# Minibinder replacements against zinc finger protein 516

Target, zinc finger protein 516 from Cacopsylla melanoneura: MYKLLIYKFLITDQSLLNLSPTDDSYVVCQFCKQRIEKVMDLILLHCKTCTQVMRPTVSHKFMCYSCEYYTFDRQSMKTHVRRHTGEKPFKCPYCNHNTSRNYSLKIHVKVMHGLDL

Starting design, a 64-residue minibinder: QPPDDIDEFLDRLFDYYQQYGGDELIAAREEEREEIFRRVAPNYDSDLYRRYFKEFLRFIRENA

A model of the two together, with the target as the first chain:
């Protein structure tokens, strides 16, 4: 009885998982309120397939989980999502600096290292 | 080391360029640079951010 009551309380109160979202391993979809693992391919799949959002035109193929951005183009949504996740995949070959966009890396390398990429 | 918020700074500049200031930024003369910088990036008052802004202007002109 005691363990079952504790287990039921933990299972039925999923709001506790939402009250303290300090874990940086997931993002939350604004439409369905579900947690999405913070992996780019999984985020993009959810932006394409979430059933809790209207997709009125073919241009709404990808709907951002966090803001009102939408696009038909997967690569465009991928670049946009990096603004929300803080992902910085463009790595400087000369120092520890990373950027979210290719042009940001090029500017960094010129400013900080005096070189062209 | 570059500042932690350099990505935010450059993102703000490119958003401004794409939406409102393409012709202004491409045509900006040297004497206009400081005024534009203070308008676009009021919280980035350092010589390093000014160097990034100068290089950003060069980058967009070369790719215009």
């Amino acid at each position: 009885m005691y363990k079952l009551l504790i287990y039921k309380f933990l299972i039925t109160d999923q709001s506790l998982l939402n009250l303290s979202p300090t874990d940086d391993s997931y993002v939350v979809c604004q439409f369905c309120k579900q947690r999405i693992e913070k992996v780019m391919d999984l985020i993009l799949l959810h932006c394409k397939t979430c059933t809790q959002v209207m997709r009125p035109t073919v241009s709404h193929k990808f709907m951002c989980y966090s803001c009102e951005y939408y696009t038909f183009d997967r690569q465009s949504m991928k670049t946009h999502v990096r603004r929300h996740t803080g992902e910085k995949p463009f790595k400087c070959p000369y120092c520890n600096h990373n950027t979210s966009r290719n042009y940001s890396l090029k500017i960094h390398v010129k400013v900080m290292h005096g070189l062209d990429l | 080391q570059p500042p932690d918020d350099i990505d935010e700074f450059l993102d703000r500049l490119f958003d401004y360029y794409q939406q409102y200031g393409g012709d202004e930024l491409i045509a900006a003369r040297e004497e206009e640079r400081e005024e534009i910088f203070r308008r676009v990036a009021p919280n980035y008052d350092s010589d390093l951010y000014r160097r990034y802004f100068k290089e950003f202007l060069r980058f967009i002109r070369e790719n215009a």

The starting site centered on a target helix carrying Tyr103, Ile107 and Val111. The binder covered it with Leu10 and Phe14 from helix 1 and Tyr52, Glu55, Phe56 and Phe59 from helix 4. Nearby, binder Asp7 and Asp11 formed salt bridges with target Lys88 and Arg101, respectively.

All structures and binding effects were computed and would need experiments to confirm them. Each step applied replacements to the working design, the best binder up to that point.

## Step 1: Phe14Ile and Glu55Arg

Binder Phe14 lay against target Tyr103 and Ile107, and Glu55 against target Ile107, Lys110 and Val111. Relative to the starting design, the pair was predicted to be highly detrimental to binding. No reliable pose emerged. Arginine may have repelled target Lys110, and beta-branched isoleucine may have suited the helix poorly.

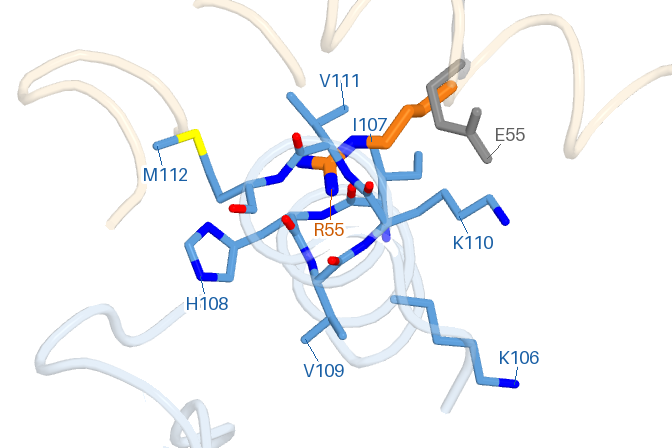
Glu55Arg overlaid on the earlier pose near target Ile107, Lys110 and Val111, with the old side chain gray, the new one orange and target residues blue. Here and below, any dashes link polar atoms that lie close in one sampled model; some don't hold up in repeat predictions, and the text doesn't count them.

## Step 2: Pro2Lys, Phe14Ser, Tyr52Phe and Phe56Tyr

Binder Pro2, in the opening loop, touched target His97. All three aromatics met target Ile107, and Tyr52 hydrogen-bonded to target His108. Computed scoring placed the variant about level with the working design. Lys2 and Ser14 made no lasting contact, Phe52 lost the hydrogen bond, and Tyr56 met target Tyr103. Binder Asp4 now bonded to target His108 and binder Ile6 reached target Ile107, perhaps compensating.

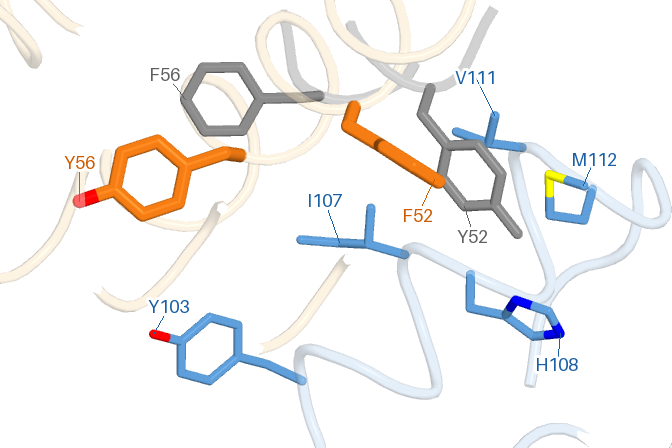
Tyr52Phe and Phe56Tyr with target Tyr103, Ile107, His108 and Val111.

## Step 3: Asp7Ser and Phe59Trp

Binder Asp7 engaged target Lys88, Thr99 and Ser100, while Phe59 rested on target Tyr103 and Ile107. In predicted binding, the variant was essentially unchanged. Trp59 kept the same partners and Ser7 kept none, suggesting that the salt bridge was dispensable.

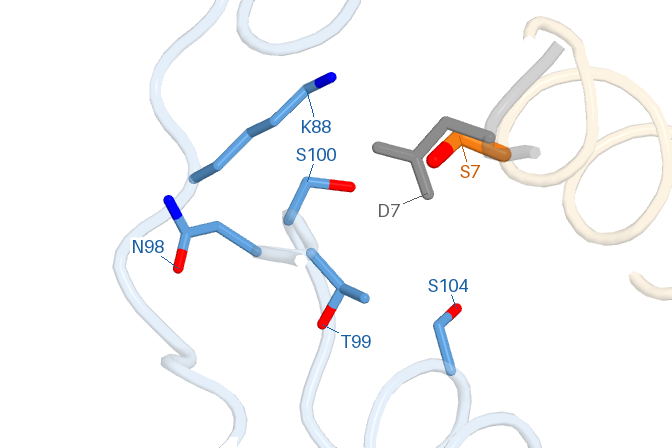
Asp7Ser with target Lys88, Thr99 and Ser100.

## Step 4: Leu10Asn and Tyr52Trp

Binder Leu10 covered target Ser104 and Ile107, and Tyr52 sat among target Ile107, His108, Val111 and Met112. The variant was expected to bind much less strongly. It could not be placed with confidence. A polar amide on a hydrophobic surface, an oversized ring, or both could have been responsible.

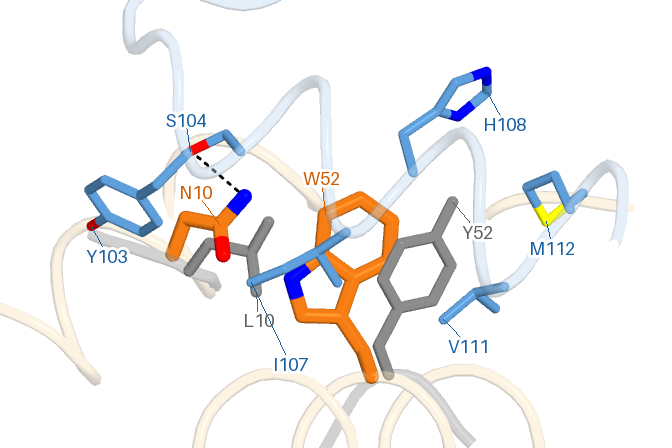
Leu10Asn and Tyr52Trp with target Ser104, Ile107, His108 and Met112.

## Step 5: Asp7His, Asp11His, Asp15Glu and Glu55Met

Binder Asp7 and Asp11 paired with target Lys88 and Arg101, Asp15 in helix 1 grazed target Arg83, and Glu55 adjoined target Lys110. The set was judged likely to be very detrimental to binding relative to the working design. The pose was uncertain, but losing three negative charges plausibly spoiled the match to this basic surface.

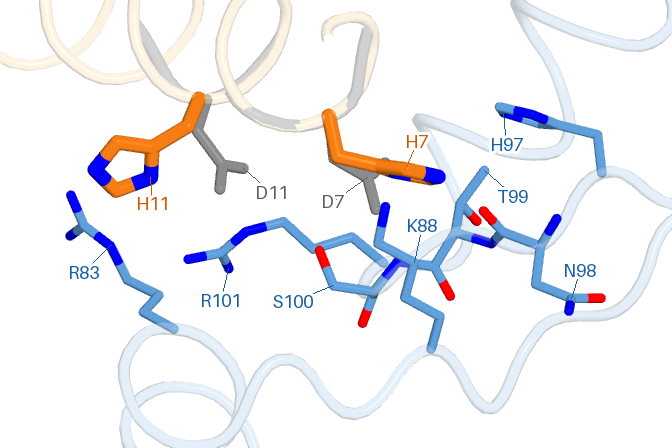
Asp7His and Asp11His overlaid on the earlier pose near target Lys88, His97 and Arg101.

## Step 6: Pro3Leu and Phe14Val

Binder Pro3, in the opening loop, had no regular partner, whereas Phe14 touched target Tyr103 and Ile107. Scoring put the pair below the working design in predicted binding. No dependable pose was found. Since serine had been tolerated at position 14 alongside other replacements, ring loss alone seemed an incomplete explanation; beta branching or a looser loop may have contributed.

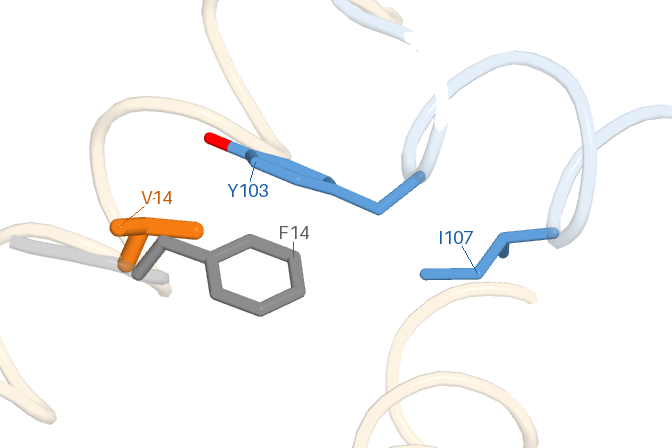
Phe14Val overlaid on the earlier pose beside target Tyr103 and Ile107.

## Step 7: Pro3Glu, Asp7Gln, Asp15Asn and Glu55Met

Binder Pro3 made no lasting contact, while the three acids lay by target Lys88, Arg83 and Lys110, respectively. Binding-wise, the variant was modelled as severely impaired. Its placement was unresolved. As in step 5, lost charge pairing was a plausible cause, and the shared Glu55Met was a suspect.

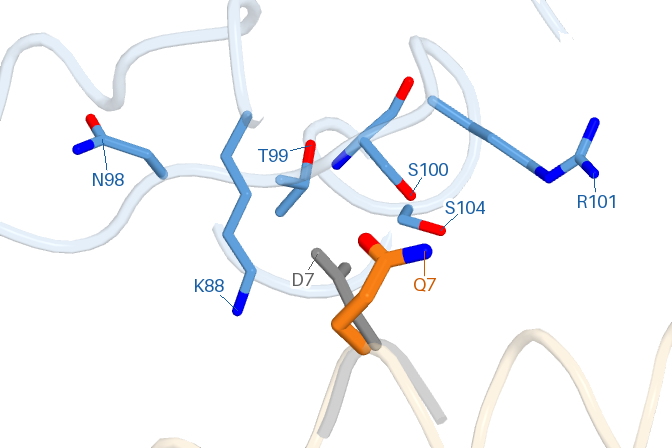
Asp7Gln overlaid on the earlier pose near target Lys88, Thr99 and Ser100.

## Step 8: Glu32Gln

Binder Glu32, in helix 3, had no consistent target contact. The variant was expected to bind about as strongly as the working design. Glutamine found no partner either, which probably explained why the charge mattered little.

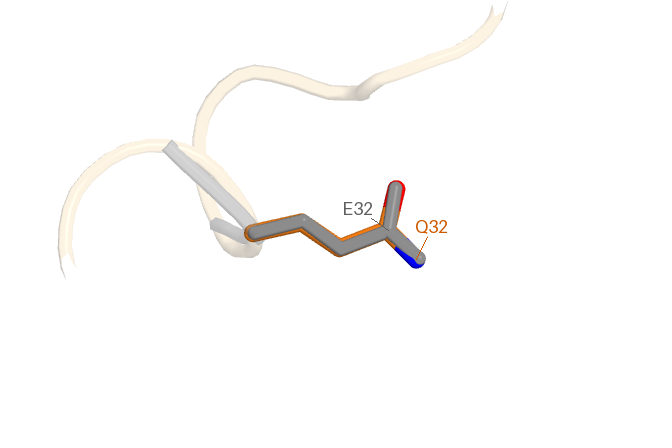
Glu32Gln, with the old binder overlaid on the new pose and no target residue close enough to draw.

## Step 9: Tyr16Phe

Binder Tyr16, in helix 1, did not engage the target steadily. Its replacement was predicted to be roughly neutral for binding. The pose shifted, Phe16 met target Leu5 and Phe9, and binder Glu8 paired with target Arg83. Binder Glu55 left target Ile107, possibly offsetting those gains. The starting sequence remained the working design.

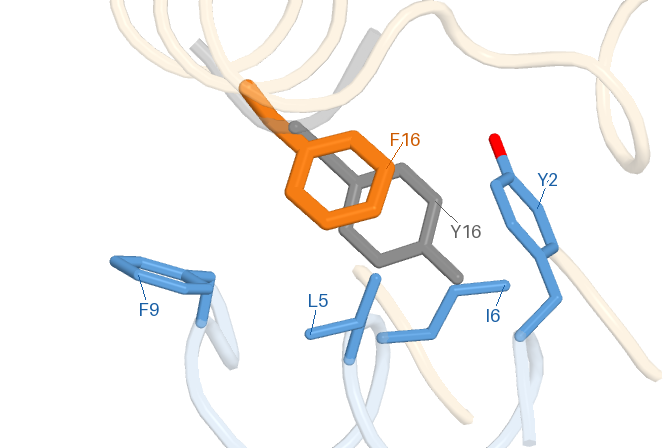
Tyr16Phe near target Leu5, Ile6 and Phe9, with the old binder overlaid on the new pose.

## Step 10: Asp4Leu, Gln18Asp, Tyr20Asn and Glu32Gln

Binder Asp4, in the opening loop, brushed target Lys88, while Gln18 and Tyr20 in helix 1 and Glu32 had no regular partners. Computed scoring placed the set above the working design, and all four replacements were carried forward.

Of the new residues, only Asp18 reached the target, lightly, at its Tyr69. Binder Asp7 traded target Thr99 and Ser100 for a hydrogen bond to target His97, and binder Phe14 gained target Arg101. These contacts did not clearly explain the gain or single out a replacement.

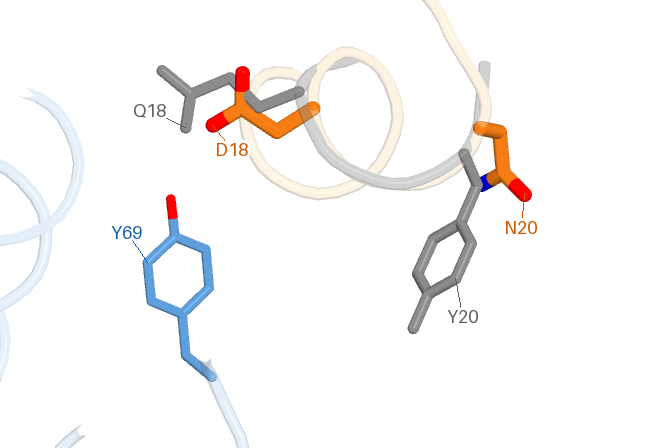
Gln18Asp and Tyr20Asn with target Tyr69, the old binder overlaid on the new pose.

## Step 11: Gln19Met

Binder Gln19, late in helix 1, only skimmed target Tyr69. In predicted binding, the variant was improved, and it became the working design. Met19 settled against target Tyr69 and Tyr70, whose rings probably suited a flexible nonpolar chain better than an amide. Binder Glu8 also paired with target Arg83 and binder Asp11 bonded to target Ser100, although binder Arg12 approached the like-charged Arg83.

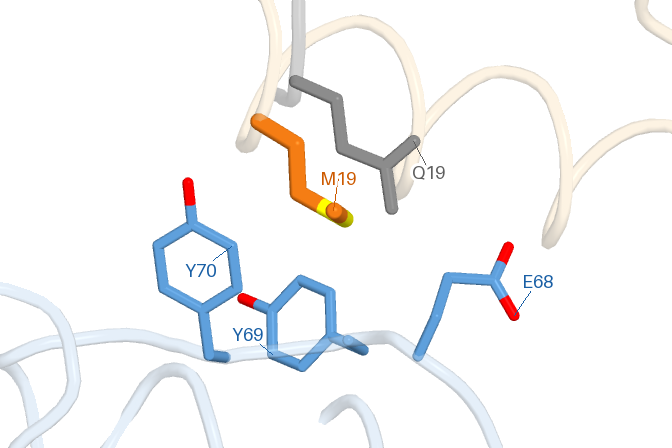
Gln19Met with target Glu68, Tyr69 and Tyr70.

## Step 12: Tyr16Phe and Ser46Ala

Neither binder Tyr16 nor Ser46, in helix 4, had a stable target contact. The variant was expected to bind more strongly, and both replacements were kept.

In a shifted pose, Phe16 nestled among target Leu5, Ile6 and Phe9, while binder Phe9 and Arg12 reached target Leu10. Dropping the hydroxyl plausibly suited this hydrophobic patch. Yet Tyr16Phe alone had been neutral in step 9, so the gain may have depended on the intervening replacements or on helix-favoring Ala46, which found no target partner.

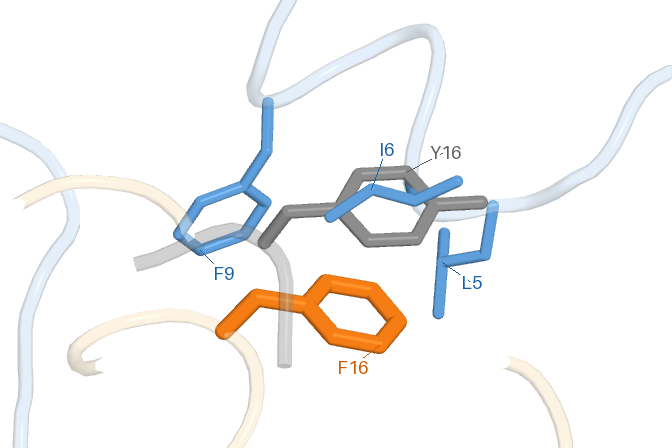
Tyr16Phe among target Leu5, Ile6 and Phe9, with the old binder overlaid on the new pose.

## Step 13: Asp11Thr, Asp18Glu, Ile36Ala and Phe59Trp

Both binder aspartates paired with target Arg101, Ile36 in helix 3 covered target Tyr7 and Leu10, and Phe59 met target Tyr103. Relative to the working design, the set was predicted to be strongly detrimental to binding.

Glu18 and Trp59 kept their partners. Thr11 touched target Arg83 and Ser100 but lost the salt bridge, and Ala36 no longer reached target Leu10. Those losses seemed the likelier causes, though neither was isolated.

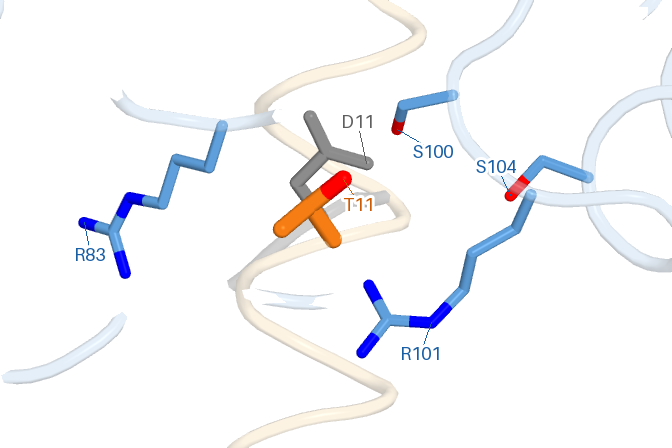
Asp11Thr with target Arg83, Ser100 and Arg101.

## Step 14: Arg12Glu, Met19Gln, Glu24Ala and Gln32Asp

Binder Arg12 in helix 1 hydrogen-bonded to the target backbone at Phe9 and Leu10, as Glu24 in helix 2 did at target Leu5 and Ile6. Met19 touched target Phe9, Tyr69 and Tyr70, and Gln32 touched target Leu4. Computed scoring placed the variant below the working design.

The pose moved. Glu12 gained a salt bridge with target Arg83, but Gln19 held only target Tyr70, and Ala24 and Asp32 disengaged. Lost packing and backbone bonds apparently outweighed the new charge pair.

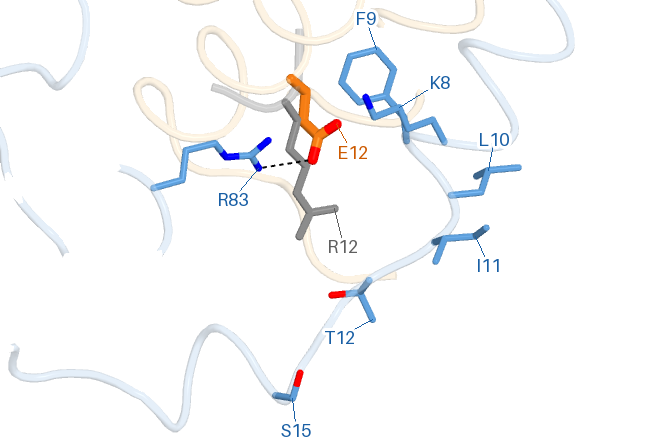
Arg12Glu with target Phe9, Leu10, Ser15 and Arg83.

## Step 15: Arg39Tyr and Glu55Arg

Binder Arg39, in helix 3, leaned on target Ile11 near the like-charged target Lys3, and Glu55 lay along target Ile107, Lys110 and Val111. Binding-wise, the variant was modelled as greatly impaired. The pose shifted and Tyr39 lost contact. Arg55 kept its neighbors but put a positive charge beside target Lys110, consistent with the repulsion suspected in step 1.

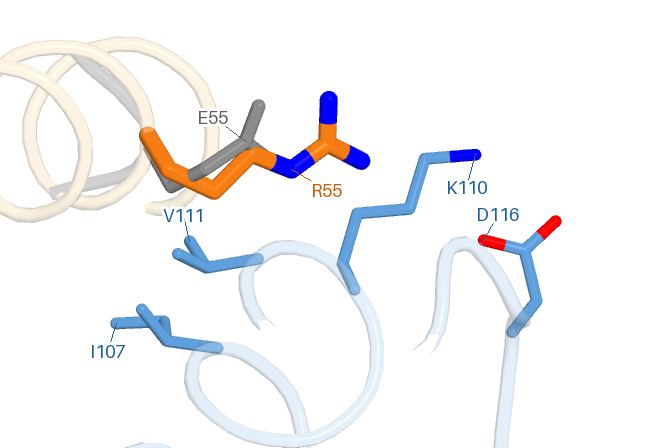
Glu55Arg with target Ile107, Lys110 and Val111.

## Step 16: Arg39Ala and Pro42Gln

Binder Arg39 touched target Ile11, while Pro42 occupied a loop without a target partner. The variant was expected to bind less strongly. Ala39 still met target Ile11 and Gln42 remained free, but binder Phe9 and Leu13 left target Leu10. A shorter side chain or a more flexible loop may have loosened the fit.

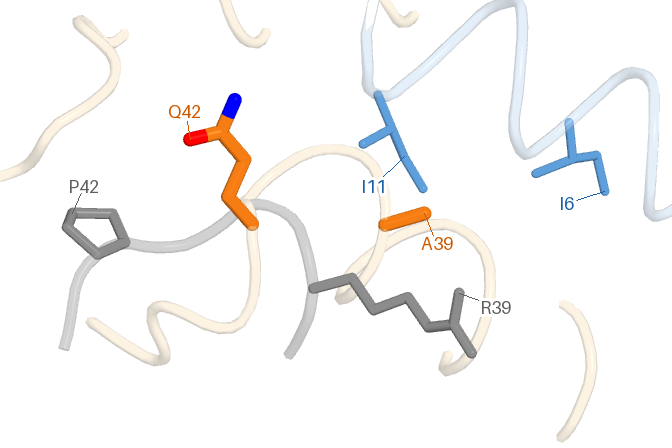
Arg39Ala and Pro42Gln with target Ile6 and Ile11, the old binder overlaid on the new pose.

## Step 17: Gln1Arg, Arg12Leu, Glu35Arg and Phe56Tyr

The binder's terminal Gln1 and its Arg12 both bonded to the backbone of target Leu10, Glu35 in helix 3 bonded to target Tyr7, and Phe56 grazed target Ile107. The set was judged likely to be detrimental to binding relative to the working design. Arg1 and Arg35 had no steady partners, Leu12 touched only target Arg83, and Tyr56 stayed marginal. The missing hydrogen bonds offered a plausible explanation.

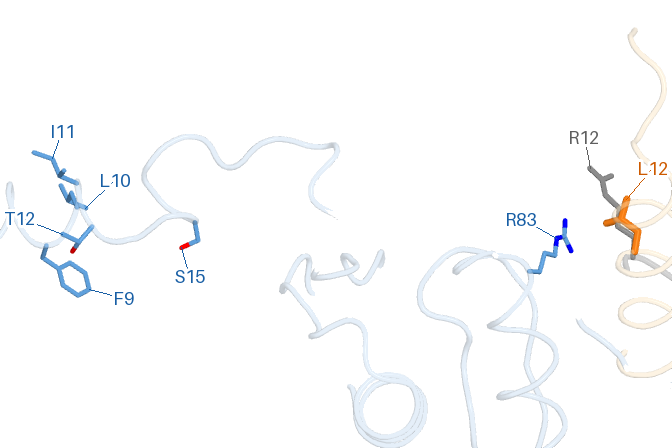
Arg12Leu with target Phe9, Leu10, Ser15 and Arg83.

## Step 18: Pro2His, Asp15Tyr, Tyr52Gln and Asn63Val

Binder Pro2 touched target Leu16, and Asp15 bonded to target His80 while pairing with target Arg83 and Arg101. In helix 4, Tyr52 covered target Ile107, His108 and Val111, and Asn63 brushed target Tyr103. Computed scoring placed the variant far below the working design. No trustworthy pose remained. Losing a well-connected acid, aromatic packing, or both may have accounted for the drop.

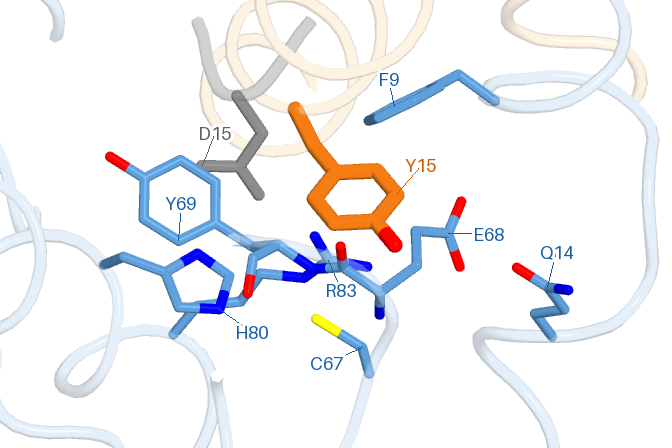
Asp15Tyr overlaid on the earlier pose near target Tyr69, His80 and Arg83.

## The final design

The best design overall came from step 12: QPPLDIDEFLDRLFDFYDMNGGDELIAAREEQREEIFRRVAPNYDADLYRRYFKEFLRFIRENA

It carried Asp4Leu, Tyr16Phe, Gln18Asp, Gln19Met, Tyr20Asn, Glu32Gln and Ser46Ala. Its predicted binding was far better than that of the starting design, and its interface was modelled with confidence.

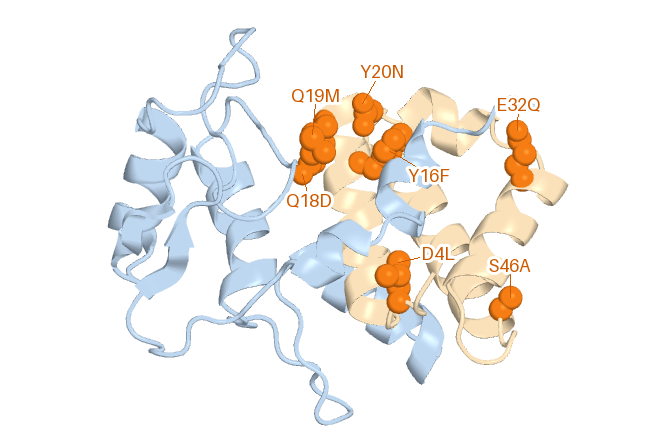
The final complex, with the target pale blue, the binder pale orange and side chains that differ from the start as orange spheres.

## What the predictions favored

The predictions favored nonpolar cover on three target surfaces. Binder Leu10, Phe14, Tyr52 and Phe59 covered the target helix around Ile107. Binder Phe16 and Ile36 met the target's hydrophobic N-terminal helix. Binder Met19 lay on target Tyr69 and Tyr70, and was the only replacement to improve predicted binding when tried alone.

They also favored acids at binder positions 11, 15 and 18, around target Arg101 and Arg83, and glutamate at 55, beside target Lys110. Binder Arg12, Glu24 and Glu35 supplied long polar side chains that hydrogen-bonded to the target's N-terminal region. Serine at binder position 7 and tryptophan at 59 were tolerated in the starting design.

The warnings all came from combined replacements and so remained inferences. In the binder, the predictions argued against removing several interface acids, placing arginine or methionine at 55, using beta-branched residues at 14, making 10 polar, shrinking 36, or exchanging the ring at 52 for tryptophan or glutamine. They also favored keeping binder Arg12 and Arg39 despite nearby positive charges on the target, since every variant that replaced either was predicted to bind less well.